Student: The target is the Knr4/Smi1-like domain-containing protein from Priestia.

Target sequence: MSVFDFLHNEKHKFLPLKAKEIEAAEQRLGAKFPAELRQFYLEIGYGFANRDETTAFQRIIDPDSAVDLHLREDFYEHDPDLDMYDEREGFIFFEVVEGLYFEVRWGREDASPVYFMDTRISDSLQAFFEQLDNDAHFYEKMLEE

Starting binder: GRRIVKTGKDQLELIKEREAGQKEFSDELDRIIDNPESDPNFLENLKALQKKWKARREEEEAQ

Predicted starting complex, target first:
């Protein structure tokens, strides 16, 4: 049924999206979102993970803002923190804490590996969300390695 | 802007430092997201919160 059905629990504060909201953002981007991310937006939406378990932001970024980030527009225009990210290589989808982001890497059709800068956090978006649901700070172990 | 931290340990320290400074932000966020379906301006309020905290962080880093 739903790939992300396990995320329907009280730890997370997700807000649903309509298909037309996703499509409008893709029109601005000039491309479709990575397939797993598009599926997450359609099945779950956007919002905030693990609200009762962490003070970290853990924001899954809404489609319109994610396009702003990728294009360096509006709020993100001239943001020096974004110099750490190459929009030709990845698509930012997750704000772990204010101003620091995880991205999925472009290029592989069905799997979207997740990175923080040059560190691989997860092999796919599905794995990322499974790990995040199980342990609100799982990514810390990946950064220690 | 800040230089990219090269090692995983340095990346982890950056996340932990920023998280440690964000308790008040987290409290404000939780109030905004308590009942988002009833807030017609939710994304606008979220952006305003983000602008506030980005500005505060940049001021603290400049000191």
């Amino acid at each position: 049924m739903s790939v992300f059905d396990f995320l329907h629990n009280e730890k997370h504060k997700f807000l649903p999206l309509k298909a037309k909201e996703i499509e409008a953002a893709e029109q601005r981007l000039g491309a479709k979102f990575p397939a797993e991310l598009r599926q997450f937006y359609l099945e779950i939406g956007y919002g905030f993970a693990n609200r009762d378990e962490t003070t970290a932001f853990q924001r899954i970024i809404d489609p319109d803002s994610a396009v702003d980030l990728h294009l360096r527009e509006d709020f993100y225009e001239h943001d020096p923190d974004l110099d750490m990210y190459d929009e030709r290589e990845g698509f930012i989808f997750f704000e772990v804490v204010e101003g620091l982001y995880f991205e999925v890497r472009w290029g592989r059709e069905d799997a979207s590996p997740v990175y923080f800068m040059d560190t691989r956090i997860s092999d796919s978006l599905q794995a990322f969300f499974e790990q995040l649901d199980n342990d609100a700070h799982f990514y810390e172990k990946m950064l220690e390695e | 802007g800040r230089r990219i931290v090269k090692t995983g340990k340095d990346q982890l320290e950056l996340i932990k430092e920023r998280e440690a400074g964000q308790k008040e932000f987290s409290d404000e966020l939780d109030r905004i997201i308590d009942n988002p379906e009833s807030d017609p301006n939710f994304l606008e309020n979220l952006k305003a919160l983000q602008k506030k905290w980005k500005a505060r962080r940049e001021e603290e880093e400049a000191q």

Tutor: All structures and binding effects here are computed predictions, not measurements.

Student: What does K54N do in the binder's second helix?

Tutor: Predicted affinity falls. K54 lies against target F75 and forms a salt bridge with target D79, whereas asparagine only grazes target F75 and E98. It probably lacks the reach and charge for this acidic patch. The starting binder remains the template, the best design so far.

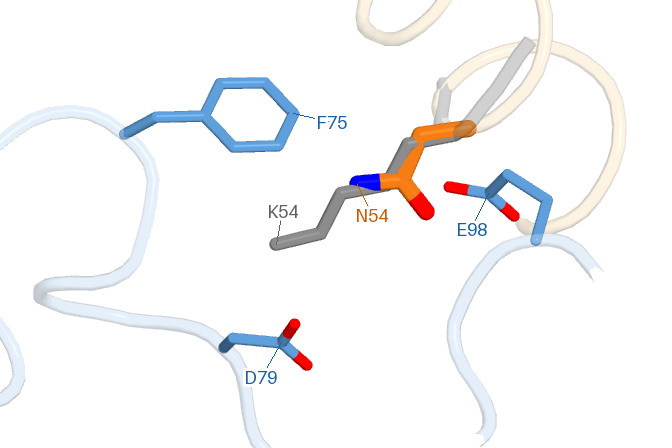
K54N beside target F75, D79 and E98, with the old side chain gray, the new one orange and target residues blue. Only one of the repeated predictions is pictured each time, with dashes for its possible hydrogen bonds; the text follows the consensus of the predictions, so the two can differ.

Student: And L43Y, earlier in that helix?

Tutor: It is predicted to be neutral. Leucine touches target Y46, while tyrosine finds no stable partner, suggesting that this contact matters little. The template keeps L43.

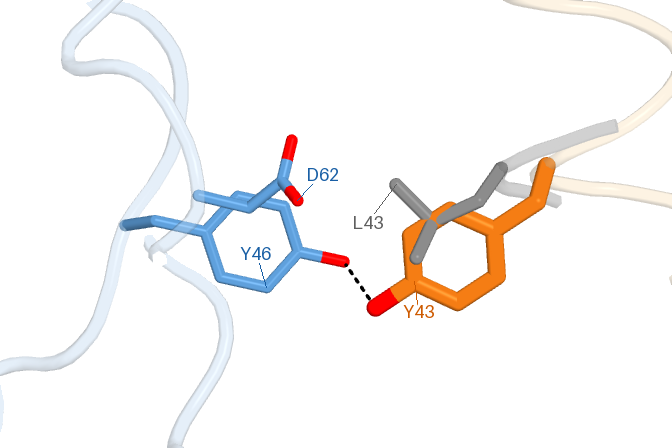
L43Y with target Y46 and D62.

Student: What about I33F in the first helix?

Tutor: That design is inferior by the score, so I33 stays. Isoleucine nestles against target K13, F48 and R51. Phenylalanine keeps K13 and F48 but loses R51, which binder L29 now touches. The compact, branched side chain may fit here better than a ring.

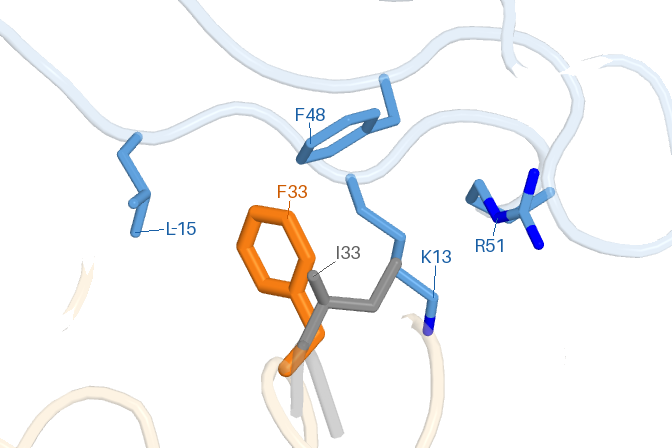
I33F among target K13, L15, F48 and R51.

Student: How does W53I fare in the second helix?

Tutor: The modelled interface improves, and this design becomes the template. Tryptophan has no consistent target contact, but isoleucine rests on target F57 and E98. The first helix adjusts too: binder Q22 gains contact with F57 and a hydrogen bond to the target T55 backbone, while binder F25 loses F57 and binder S26 loses target R51 and T55. The smaller side chain may let both helices settle differently around F57.

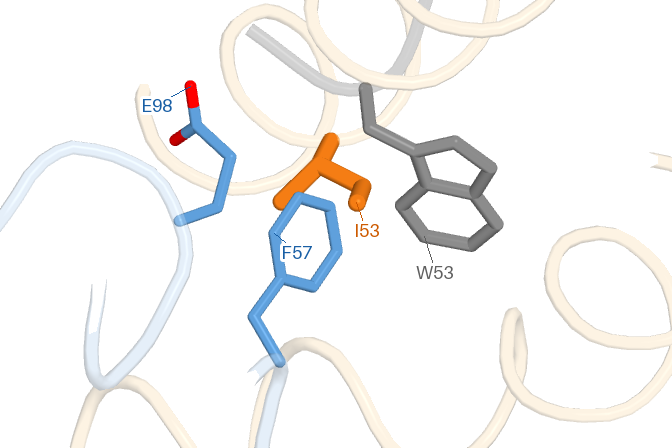
W53I next to target F57 and E98.

Student: What happens with K54Y, next door?

Tutor: It is expected to reduce affinity. In this template, lysine lies along target F75 and forms salt bridges with target D79, D81 and E98. Tyrosine merely brushes D79 and E98. An uncharged ring seems a poor substitute for that charge pairing, and K54 stays.

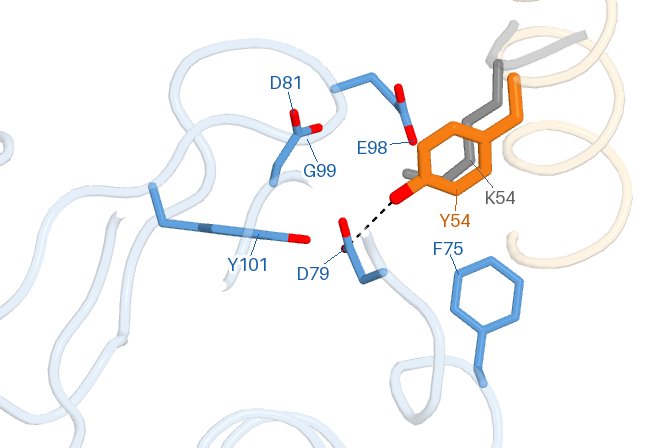
K54Y with target F75, D79, D81 and E98.

Student: And R2A, in the loop at the binder's start?

Tutor: Predicted affinity is about the same. Arginine contacts target M84, Y85 and D86 and pairs with target E89; alanine holds none of these. Contacts from a potentially mobile chain end may add little. The template retains R2.

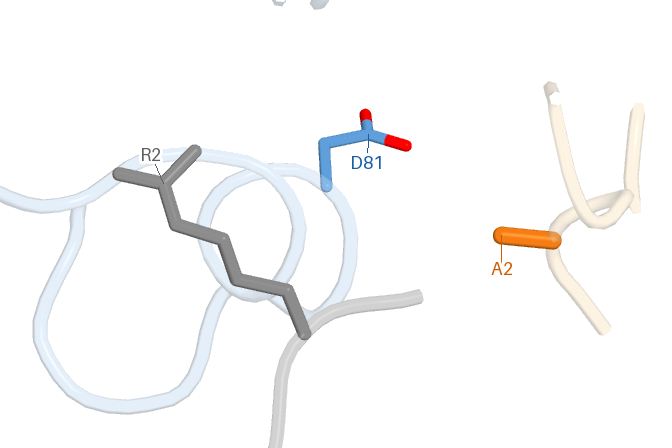
R2A near target D81, with the old binder overlaid on the new pose.

Student: What does P36A do at the end of the first helix?

Tutor: Predicted affinity rises, making this the new template, with I53 retained. Both residues touch target L15, so the local contact does not explain the gain. Binder I33 picks up target K13 and binder F42 picks up target F48, although other contacts go, including binder L29 with F48. Removing proline's backbone constraint may help this region settle.

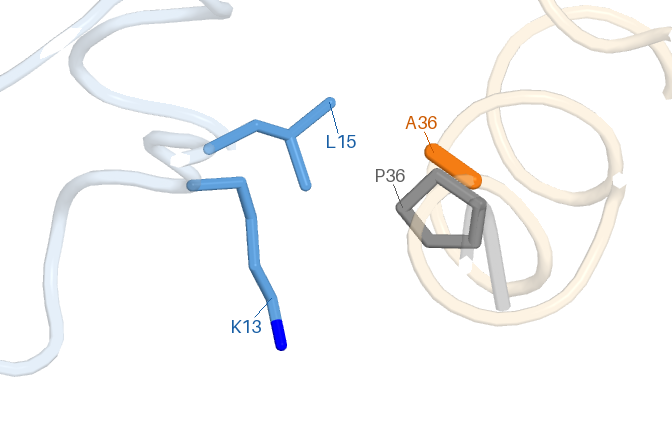
P36A beside target K13 and L15.

Student: How about G21V, midway along that helix?

Tutor: The change is predicted to be neutral and is not kept. Neither glycine nor valine makes lasting contact with the target, so the added hydrophobic surface apparently has nothing there to cover.

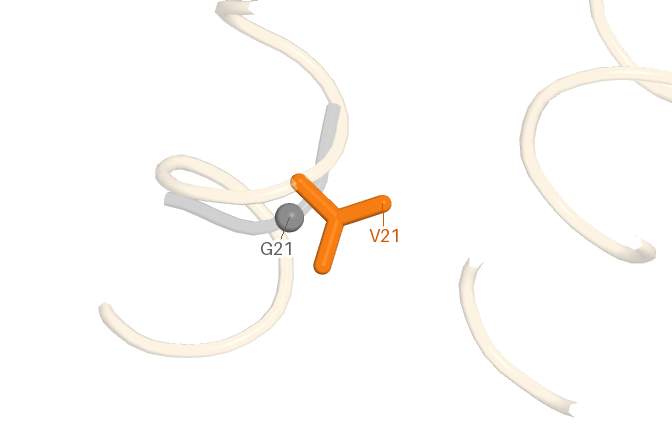
G21V, with no target residue near enough to draw.

Student: What about K54R in the second helix?

Tutor: It is level with the template by the score, so K54 stays. Arginine preserves the contact with target F75 and the salt bridges to target D79 and E98, adding a hydrogen bond to target Y101 without evident benefit. Taken with asparagine and tyrosine, this suggests that the position needs a long, positive side chain.

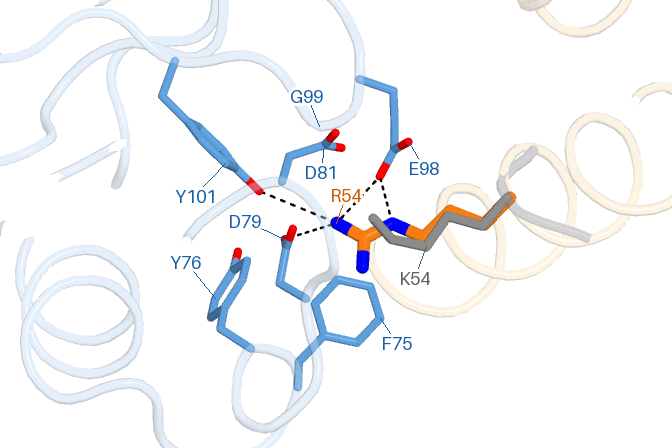
K54R among target F75, D79, E98 and Y101.

Student: And E60V, near the end of that helix?

Tutor: Predicted affinity holds steady, and E60 is retained. Neither residue engages the target consistently, which may explain why removing the charge makes so little difference.

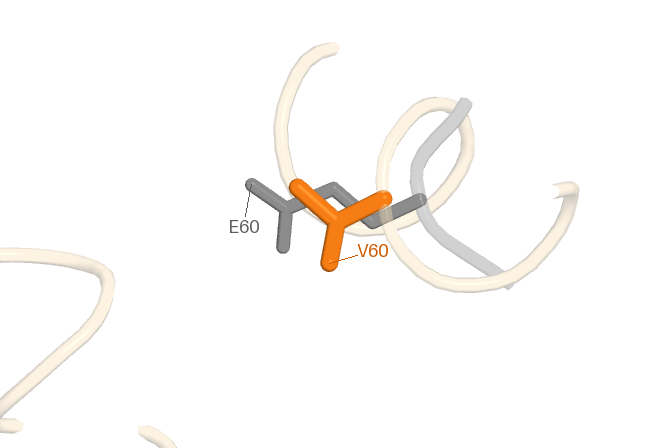
E60V, with no target residue within drawing range.

Student: What comes of F42Y, early in the second helix?

Tutor: The design is about equal by the score. Phenylalanine sits against target L15 and F48, while tyrosine only skims those and target Y46. Binder L29 regains contact with F48, perhaps compensating. The template keeps F42.

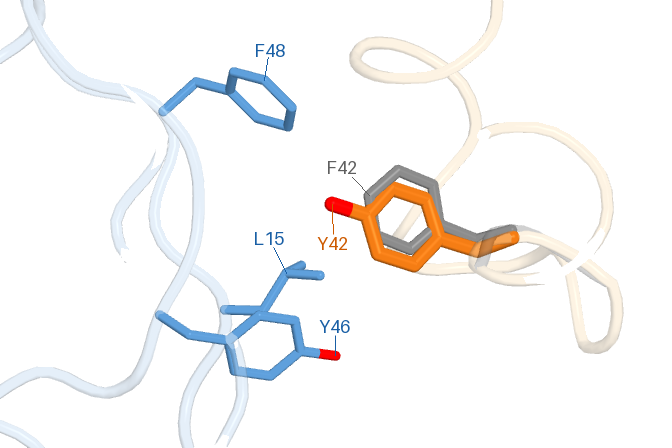
F42Y with target L15, Y46 and F48.

Student: And E37G, where the first helix ends?

Tutor: It is expected to leave affinity much as it is, so E37 stays. Glutamate leans on target L15, which glycine scarcely reaches. That contact appears dispensable.

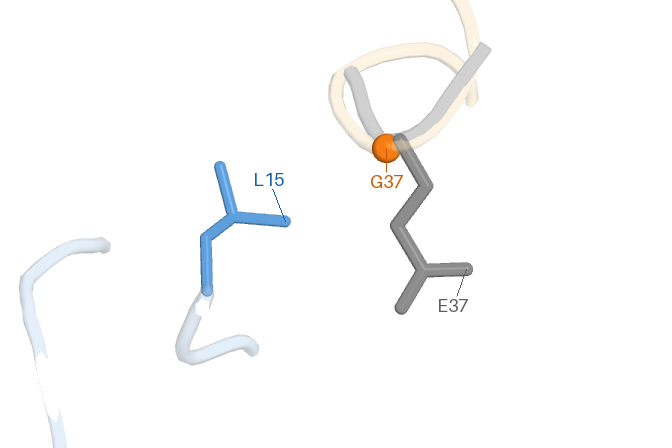
E37G beside target L15.

Student: What does Q11A do toward the other end of that helix?

Tutor: The predicted effect is neutral. Glutamine contacts target F116, M117 and L143 and hydrogen-bonds to target T119; alanine keeps only F116. A well-connected residue can apparently contribute little, perhaps because its polar group is equally well served by water. Q11 remains in the template.

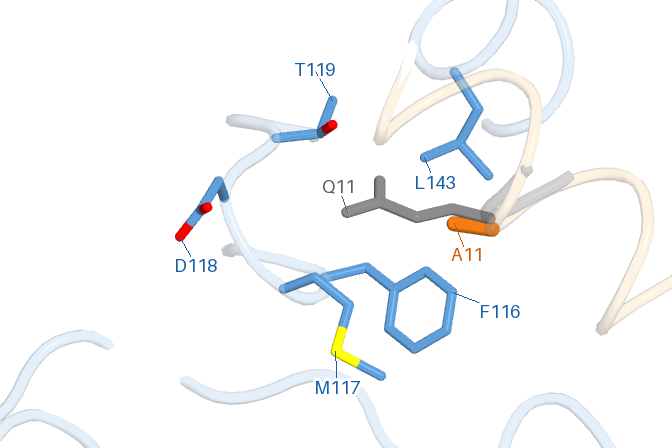
Q11A with target F116, M117, T119 and L143.

Student: How does Q22Y fare in the middle of the first helix?

Tutor: The modelled interface deteriorates, so Q22 stays. Glutamine touches target F57 and hydrogen-bonds to the target backbone at T55 and E98. Tyrosine lies against target T55, A56 and F57 without those bonds, and binder E19 also loses its hydrogen bonds to T55 and A56. The ring probably crowds a polar network that packing alone cannot replace.

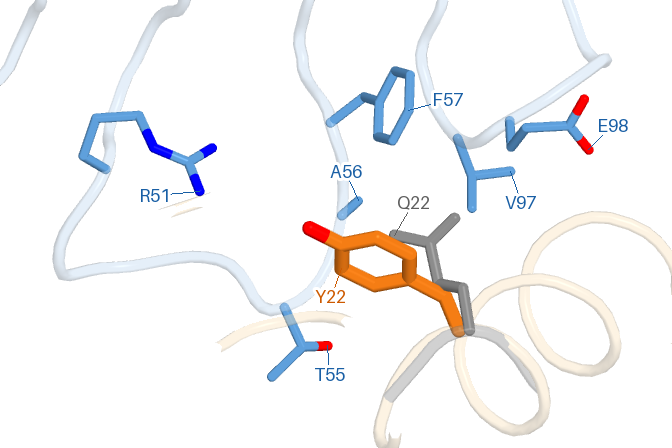
Q22Y among target T55, A56, F57 and E98.

Student: What about L43I in the second helix?

Tutor: Predicted affinity hardly moves, and L43 is kept. In this template leucine contacts target D62, while isoleucine makes only glancing contact with target Y46, D62 and S65. As with tyrosine, the position seems tolerant.

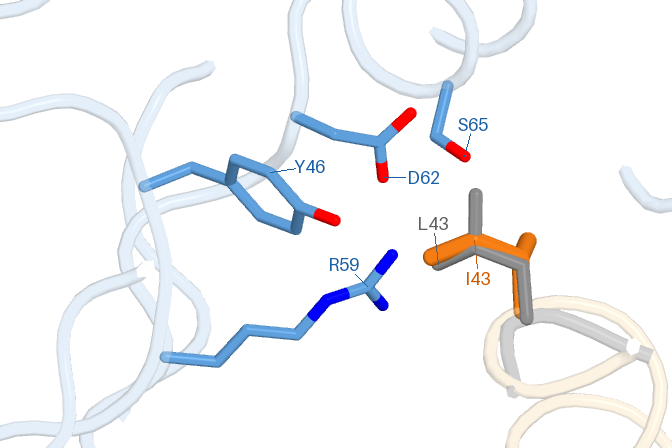
L43I near target Y46, R59, D62 and S65.

Student: And I15N in the first helix?

Tutor: It is predicted to be deleterious, so I15 stays. Isoleucine covers target V96 and F116, whereas asparagine leaves them and touches target L143. The backbone hydrogen bond between binder K9 and L143 also disappears. A polar amide probably suits this hydrophobic patch poorly.

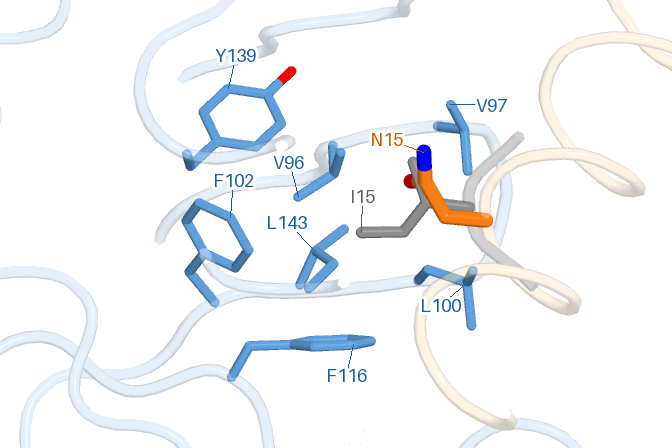
I15N with target V96, F116, L143 and their neighbors.

Student: Which design is best overall?

Tutor: The one carrying W53I and P36A, which is far superior to the start by the score.

Final binder: GRRIVKTGKDQLELIKEREAGQKEFSDELDRIIDNAESDPNFLENLKALQKKIKARREEEEAQ

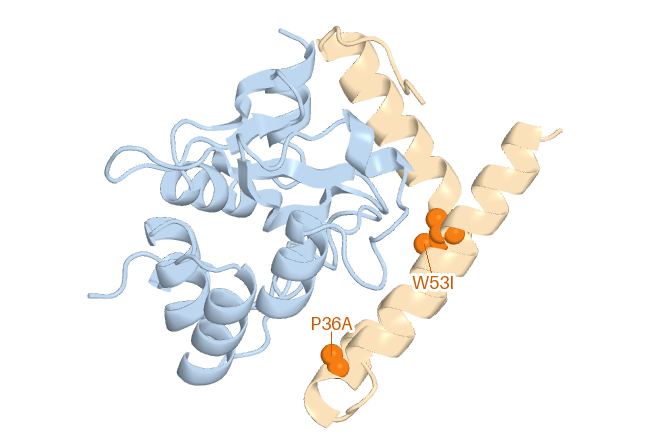
The final complex, with the target pale blue, the binder pale orange and the changed side chains, A36 and I53, as orange spheres.

Student: So what does this target want from a binder?

Tutor: The predictions favor compact hydrophobic side chains: binder I15 against target V96 and F116, binder I33 against target K13, F48 and R51, and binder I53 against target F57 and E98. They also favor glutamine at binder position 22 to hydrogen-bond with the target backbone, lysine or arginine at binder position 54 facing target D79 and E98, and alanine over proline at binder position 36.

Binder R18, D30, K47 and R57 form modelled salt bridges with target D81, R51, D74 and E98, respectively, though no change tests their importance. Binder positions 2, 11, 21, 37, 42, 43 and 60 tolerate the substitutions tried, without predicted gain. In the binder, the predictions argue against a small polar residue at 15, bulky rings at 22, 33 or 53, and losing the positive charge at 54.